Scientist: The target is the bacterial UPF0235 protein KKG35_11820, with the sequence MPYLSAGGDNAVLLEIYVQPKSSKNRVCGIHNRMLKIAITAPPVDGKANSQITAFLAKLFRVPKSAVTLVSGLQGRTKKVSVSGINLEQARAVLSTIL

The starting nanobody, numbered sequentially along its chain, is QVQLAESGGGLVQPGGSLRLSCSASGGSFSNYNFGWYRQAPGKQRELVASIPSVGKTYTNYADSVKGRFTISRDNVEKRVYLEMNNLKPEDTAVYYCNALKNSDEYWGQGTQVTVSS

Structure prediction before any mutation:
């Protein structure tokens, strides 16, 4: 999983590709070695970024505050930190939907 | 459509044990990640334990319940369990079962657990 790496103690890093203005929030698959995520928000930075953090928090069952955009605040390619989960737990969640 | 129903709640003394059960109907049970959440009066709902659809070895627990609670699932009977041991007054809450797969999320109605002398 080239898009998934350890983010320190009890955290992971995700490299994602965001598809805005979709019909629902979901993981769509792999795009260019990144996790492709559809969101319903328009490509207005604040709204899209807020939906991404909320969606990932739900997906990994962590508080919304545990999900932080590390880079790509204004782009479709983003790096995201998720704390409160380790690499093996993140793999288990993602393998059921990929 | 998945429907979830919790059972097994009740009144128990400190140090006691309870086993919560969550029955699931509809949908494909084995493909869902399950979680137990709890909400005490005036507090936000919090994750207690989670179990993924693939392998029981990747369970996760809140720090406050580690070593006391055990989540498990039975894919044949379509049930998720929470074994709660050494219960404390701070474990008093409504406990909710949650099923999650990608964009699909379902909640049960909850079962009350009260730990009191």
């Amino acid at each position: 999983m080239p898009y998934l790496s350890a983010g320190g103690d009890n955290a992971v890093l995700l490299e994602i590709y965001v598809q805005p203005k979709s019909s629902k929030n979901r993981v769509c698959g792999i795009h260019n070695r990144m996790l492709k995520i559809a969101i319903t928000a328009p490509p207005v930075d604040g709204k899209a970024n807020s939906q991404i953090t909320a969606f990932l928090a739900k997906l990994f069952r962590v508080p919304k505050s545990a999900v932080t955009l590390v880079s790509g605040l204004q782009g479709r390619t983003k790096k995201v930190s998720v704390s409160g989960i380790n690499l093996e737990q993140a793999r288990a969640v993602l393998s059921t939907i990929l | 459509q998945v429907q979830l129903a919790e059972s097994g709640g009740g009144l128990v003394q400190p140090g006691g044990s309870l086993r919560l059960s969550c029955s699931a109907s509809g949908g494909s049970f084995s493909n869902y990640n399950f979680g137990w959440y709890r909400q005490a009066p005036g507090k936000q709902r919090e994750l207690v334990a989670s179990i993924p659809s693939v392998g029981k070895t990747y369970t996760n627990y809140a720090d406050s319940v580690k070593g006391r609670f055990t989540i498990s699932r039975d894919n044949v009977e379509k049930r998720v369990y929470l074994e709660m041991n050494n219960l404390k007054p701070e474990d008093t809450a409504v406990y909710y079962c949650n099923a999650l797969k990608n964009s699909d999320e379902y909640w049960g109605q909850g079962t009350q657990v009260t730990v009191s002398s």

Colleague: All the structures and binding effects here are computed; none is measured.

Scientist: Does S50D/L100Q help or hurt?

Colleague: It's predicted to hurt badly, so the starting design remains the parent sequence. In the parent, CDR3's Leu100 rests against the target's Lys58, Leu59 and Arg61, while CDR2's Ser50 only grazes Arg61. The mutant has no reliable pose. Glutamine may be too polar for that patch, though the new aspartate could share the blame.

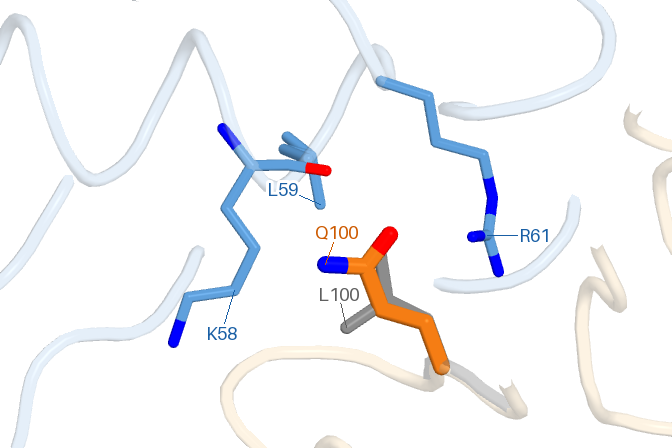
L100Q laid onto the parent's pose near target Lys58, Leu59 and Arg61, with the old side chain gray, the new one orange and target residues blue. Throughout, dashed lines are the polar contacts of just the one model drawn; the description keeps to bonds found in a majority of the models.

Scientist: Is P52Q/T59N a neutral change as far as binding goes?

Colleague: Yes, about neutral in the predictions, and it isn't carried forward. In CDR2, position 52 trades a contact with target Ala92 for one with Val93. Position 59 loses its backbone hydrogen bond to target Gln89, while the binder's Ser50 settles against Arg61. These contacts seem negotiable, or the gains offset the losses.

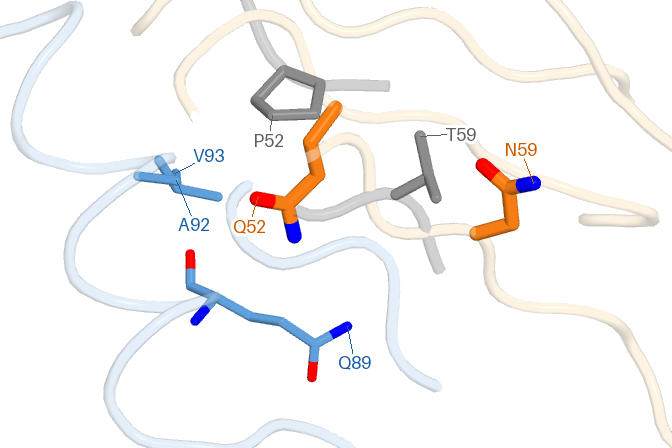
P52Q/T59N beside target Gln89, Ala92 and Val93.

Scientist: Can you tell me whether N102R/E105D damages the interface?

Colleague: Yes, predicted binding suffers severely. In the parent's CDR3, Asn102 fits against target Arg26, Val27 and Ile97 and hydrogen-bonds to the Val27 backbone, while Glu105 forms a salt bridge with target Lys58. The mutant finds no convincing pose. Arginine would bring bulk and positive charge beside Arg26, and the shorter aspartate might not reach Lys58.

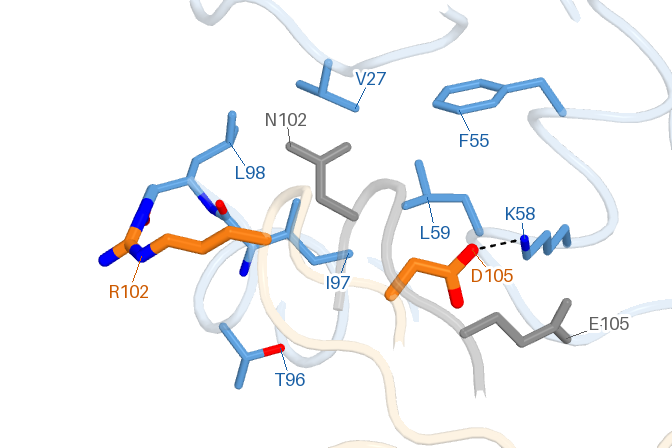
N102R/E105D with target residues including Val27, Lys58 and Ile97.

Scientist: Sort N33I/Y58H into one of three bins: stronger binder, weaker binder or no change.

Colleague: A much weaker binder, by prediction. In CDR1, Ile33 keeps the backbone hydrogen bond to target Arg61 and adds packing against Val93 and Thr96. In CDR2, His58 touches target Glu88 and Ala92 as tyrosine did. The binder's Ser50 and Ser103 gain hydrogen bonds, while its Asn102 loses touch with target Ile97. Those contacts don't readily explain so large a drop.

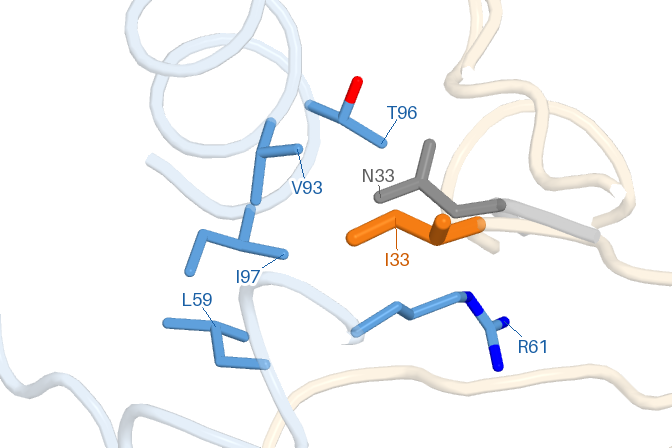
N33I among target residues including Arg61, Val93 and Thr96.

Scientist: Does Y58F/N102G improve binding to the target?

Colleague: No, it makes predicted binding far worse, with no dependable pose. Phenylalanine keeps the ring that lies against target Glu88 and Ala92, dropping only the hydroxyl. Glycine removes the whole side chain that bonds to target Val27. I suspect the glycine more, but this pair can't separate them.

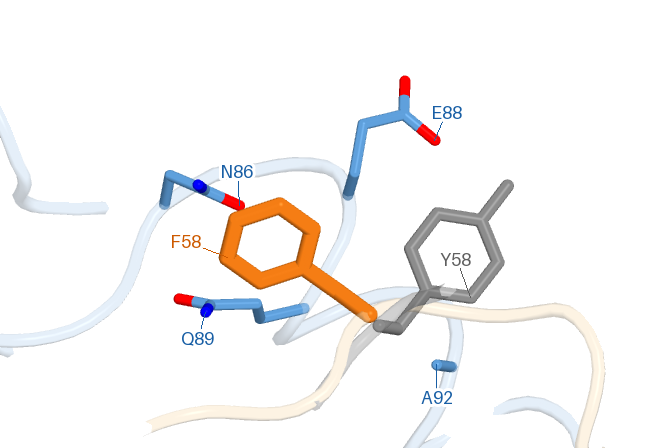
Y58F laid onto the parent's pose near target Glu88, Gln89 and Ala92.

Scientist: Does S53D/N102Q help or hurt?

Colleague: It hurts in the model, though the complex holds together. CDR2's Asp53 sits against target Thr96 as serine did. Gln102 retains asparagine's packing and its bond to the target's Val27 backbone, and the binder's Ser103 picks up target Phe55. Keeping an amide may preserve the pose, but the contacts leave the decline unexplained.

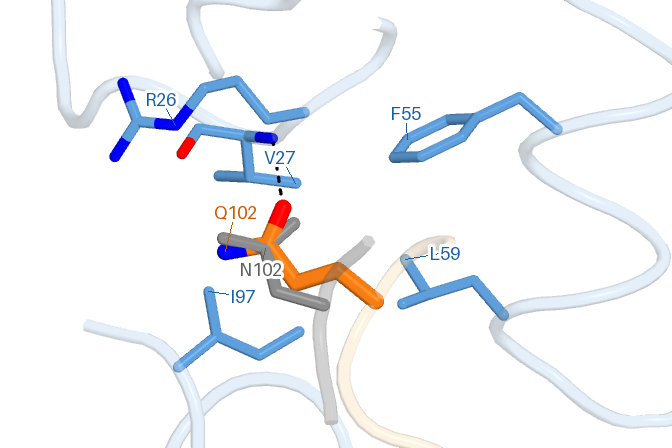
N102Q beside target Arg26, Val27, Phe55, Leu59 and Ile97.

Scientist: Is Y58F/N102T neutral for binding?

Colleague: No, it's predicted to be highly detrimental. The binder's placement becomes uncertain, so neither new side chain has contacts I can trust. Threonine can form hydrogen bonds, but it is short and branched, and may not reach the target's Val27 backbone as asparagine does. The missing hydroxyl at binder position 58 could also contribute.

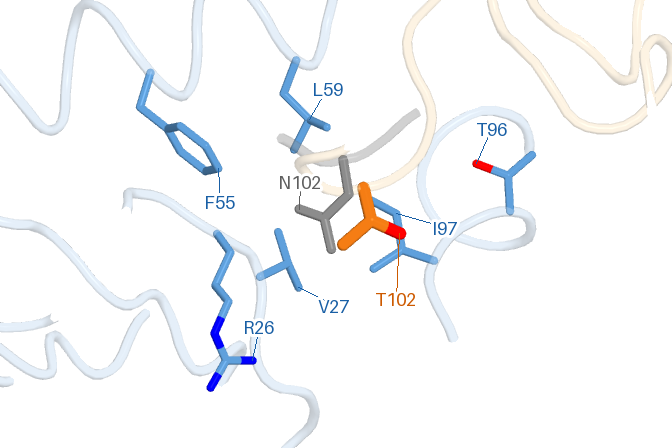
N102T with target residues including Arg26, Val27 and Ile97.

Scientist: Would A99Q/S103Q damage the interface?

Colleague: Yes, binding likely suffers a great deal. In CDR3, position 99 stays only marginally in touch with target Arg61. Ser103 merely brushed target Lys24, Asn25 and Arg26, but Gln103 packs against Arg26, Val27 and Ile97 and bonds to the Val27 backbone, just as Asn102 does in the parent.

The pose shifts. The binder gains contacts around target Arg61 and Val62, but its Pro52 and Tyr58 leave Ala92, and its Leu100 leaves Lys58. A second amide competing for the same site may pull the binder out of register.

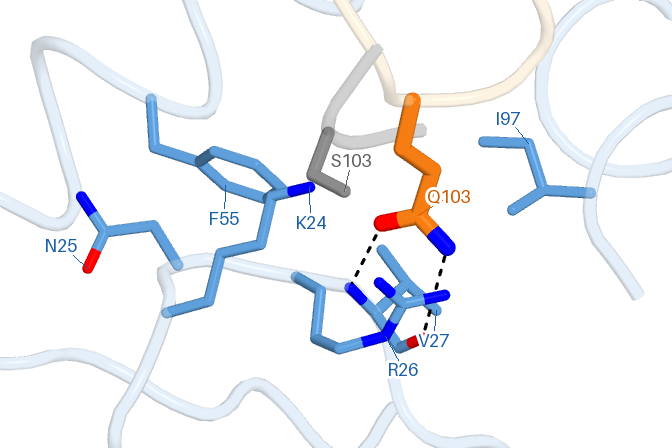
S103Q near target residues including Arg26, Val27 and Ile97.

Scientist: Where does S53Y/N102D fall: stronger, weaker or unchanged?

Colleague: Far weaker, as modelled, with no settled pose. Aspartate has asparagine's shape but lacks the amide NH₂, so it cannot donate a hydrogen bond to the target backbone, and it puts a charge beside target Val27 and Ile97. Tyrosine might also crowd target Thr96, where the small Ser53 sat.

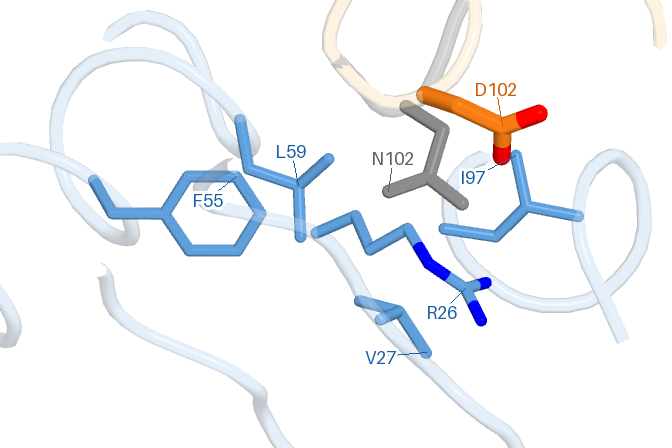
N102D laid onto the parent's pose near target Arg26, Val27 and Ile97.

Scientist: Does N102Y/S103E improve binding?

Colleague: No, computed binding is much worse, and the binder has no clear placement. Glutamate might be expected to suit target Lys24 and Arg26, which Ser103 brushes. Any such benefit may be overwhelmed by forcing an aromatic ring into asparagine's place against target Val27 and Ile97.

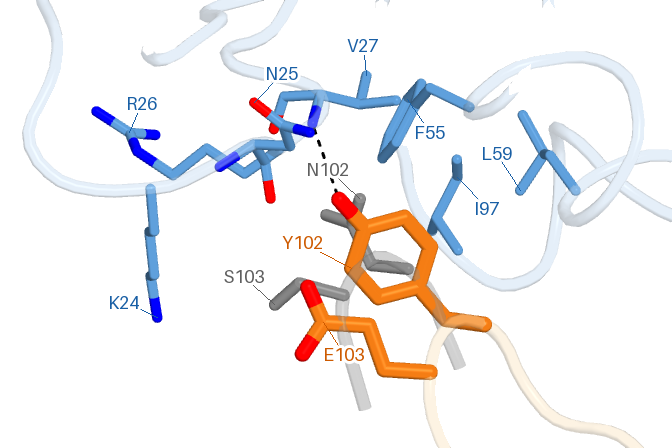
N102Y/S103E with target residues including Lys24, Arg26, Val27 and Ile97.

Scientist: Does Y58F/N102I help or hurt?

Colleague: It's expected to hurt greatly, and again no credible pose emerges. Isoleucine could match the greasy target residues Val27 and Ile97, but its side chain can't replace asparagine's hydrogen bond. That suggests hydrophobicity isn't enough here, although Y58F has only appeared alongside a change at 102, so its own effect is unknown.

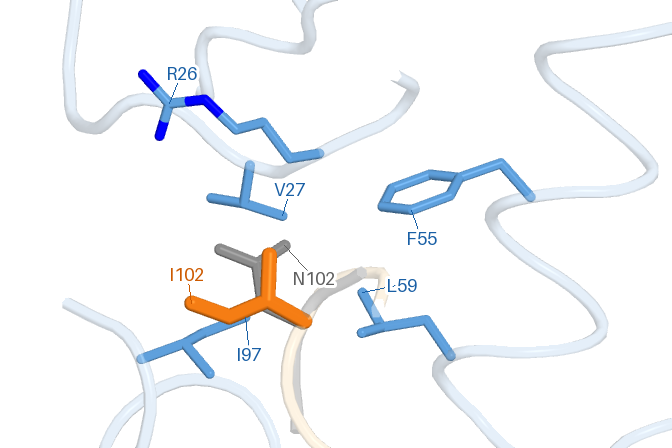
N102I laid onto the parent's pose near target Val27, Phe55 and Ile97.

Scientist: Is F34A/S103G a neutral change?

Colleague: No, the predictions make it detrimental. CDR1's position 34 hardly meets target Arg61 before or after, and Gly103 only skims the target around Lys24 to Arg26 and Phe55. The binder's Asp104 gains a salt bridge with Lys24 and its Ser50 meets Arg61, while its Pro52 loses Ala92. The cost may be internal: alanine could leave a cavity in the nanobody, and glycine could loosen CDR3.

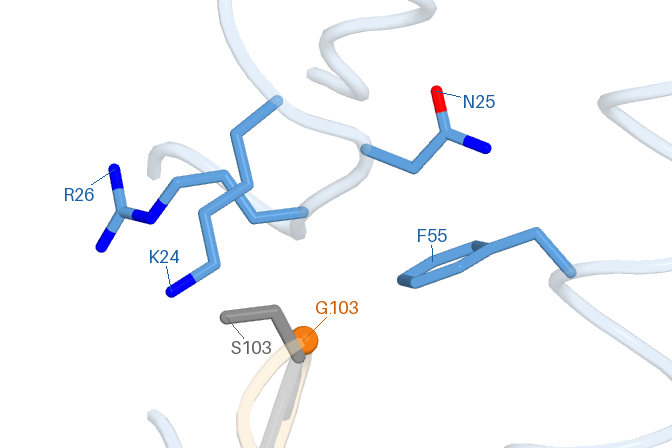
S103G beside target Lys24, Asn25, Arg26 and Phe55.

Scientist: Can you tell me whether K101W/S103D damages the interface?

Colleague: No, it likely benefits binding, and this mutant becomes the parent sequence. Two CDR3 positions that had little contact now engage the target. Trp101 lies against target Thr96 and hydrogen-bonds to its backbone. Asp103 packs against target Lys24 and Arg26, forming a salt bridge with Lys24.

Tryptophan offers a broad surface and a ring NH donor, while aspartate complements a positive patch. Either or both could account for the gain, and Asn102 remains between them.

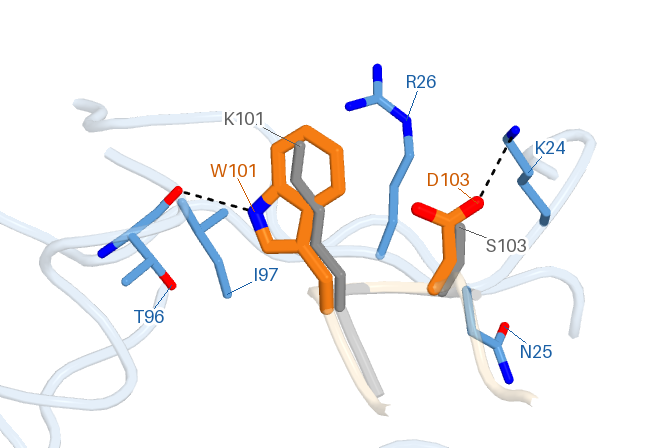
K101W/S103D with target Lys24, Asn25, Arg26, Thr96 and Ile97.

Scientist: Which bin takes F34V/P52G: stronger binder, weaker binder or no change?

Colleague: Stronger binder, by prediction, so it is the new parent sequence, with K101W/S103D retained. Val34 has as little contact with target Arg61 as phenylalanine had. Gly52 gives up proline's contact with target Ala92 and makes no lasting one of its own.

The rest of CDR2 rearranges. The binder's Lys56 now lies against target Ala92 and Thr96, its Val54 leaves Ala92, and its Tyr58 trades Glu88 for Gln89. Glycine's flexibility may let the loop settle better against this helix, though valine's share can't be separated out.

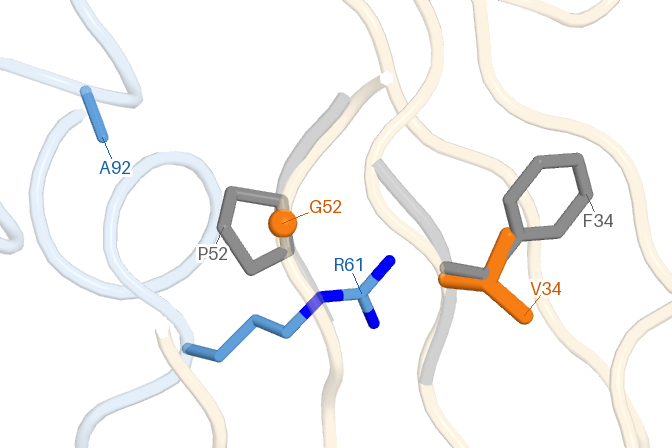
F34V/P52G with target Arg61 and Ala92.

Scientist: Does N102Q/D103S improve binding to the target?

Colleague: No, it makes modelled binding far worse than the new parent's. Gln102 again preserves asparagine's contacts. Ser103 touches target Asn25 and bonds to its backbone, but the Lys24 salt bridge is gone. The binder's Trp101 also loses its hydrogen bond to target Thr96, and its Lys56 loses Ala92. The missing charge probably matters, and the longer glutamine may nudge its neighbors out of place.

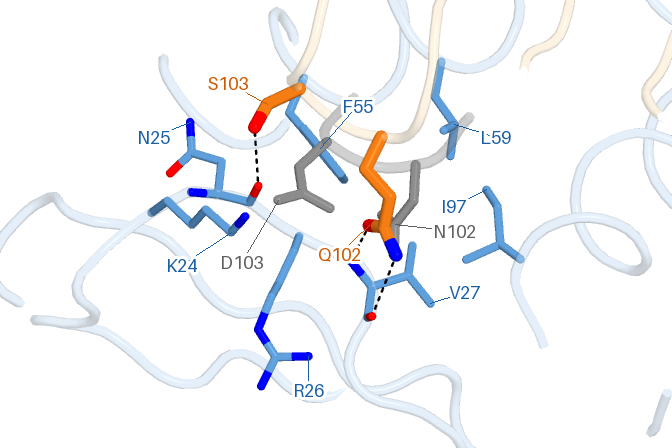
N102Q/D103S near target residues including Lys24, Asn25, Arg26 and Val27.

Scientist: Does N33Q/G35R help or hurt?

Colleague: It hurts heavily in the predictions, leaving no reliable pose. In this parent, CDR1's Asn33 holds target Arg61 through both backbone and side-chain hydrogen bonds, and Gly35 lies just within reach of it. Glutamine may upset that geometry, while arginine at 35 would put a bulky positive group beside the target's own arginine.

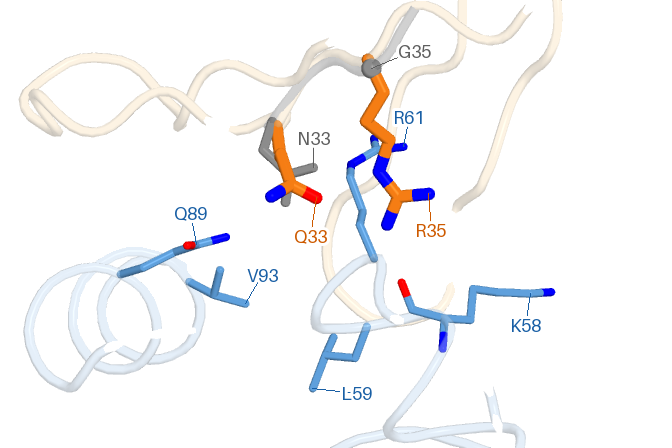
N33Q/G35R laid onto the parent's pose near target residues including Lys58, Leu59 and Arg61.

Scientist: Is N33Q/N102L neutral as far as binding goes?

Colleague: No, it's computed to be strongly detrimental, with the binding mode unresolved. Leucine is close to asparagine in size but can't make its side-chain bond to target Val27, and Gln33 lengthens a group that bonds to target Arg61. Two polar anchors may be disturbed at once.

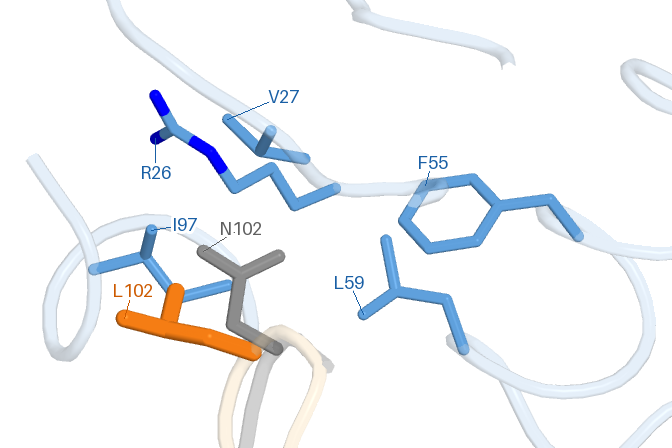
N102L laid onto the parent's pose near target Arg26, Val27 and Ile97.

Scientist: Would S53G/N98R damage the interface?

Colleague: Yes, binding likely suffers severely, and the parent sequence stays. CDR2's Ser53 now only grazes target Thr96, but CDR3's Asn98 bonds to target Arg61 through both backbone and side chain. The mutant has no trustworthy pose. Arginine seems the likelier cause, since it replaces a hydrogen-bond acceptor with a charge that would repel Arg61.

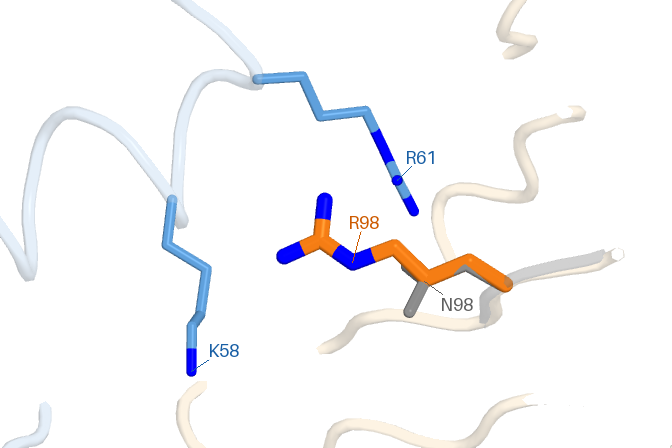
N98R laid onto the parent's pose beside target Lys58 and Arg61.

Scientist: Which design comes out best overall?

Colleague: The one carrying F34V/P52G/K101W/S103D, which has a confidently modelled interface and is predicted to bind far better than the start: QVQLAESGGGLVQPGGSLRLSCSASGGSFSNYNVGWYRQAPGKQRELVASIGSVGKTYTNYADSVKGRFTISRDNVEKRVYLEMNNLKPEDTAVYYCNALWNDDEYWGQGTQVTVSS

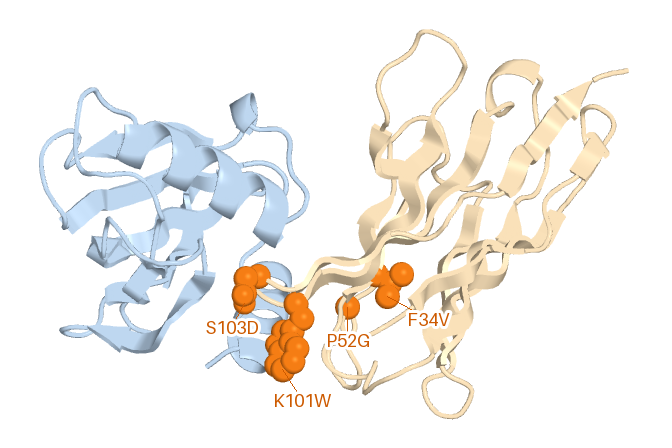
The final complex, with the target pale blue, the binder pale orange and the side chains that differ from the start as orange spheres.

Scientist: What does this target want from a binder?

Colleague: The predictions favor neutral hydrogen-bonding partners around target Arg61, supplied by the binder's Asn33, Asn98 and framework Tyr37, with Leu47 and Leu100 providing hydrophobic packing. They favor a compact amide at binder position 102 for the target's Val27 backbone. Every mutant replacing that asparagine fares worse, though always with a second substitution, and only those with glutamine keep a clear pose.

Acidic side chains at binder positions 103 and 105 suit target Lys24 and Lys58. Along the target helix from Gln89 to Thr96, the models favor Trp101, Tyr58 and Lys56, with glycine at 52 possibly easing the fit.

They argue against positive charge near target Arg61 or Arg26, a second amide at binder position 103, and trading the anchoring asparagines for greasy or bulky residues. Extra contacts alone don't ensure better predicted binding; the gains come from mutants that change lightly engaged positions and leave those anchors in place.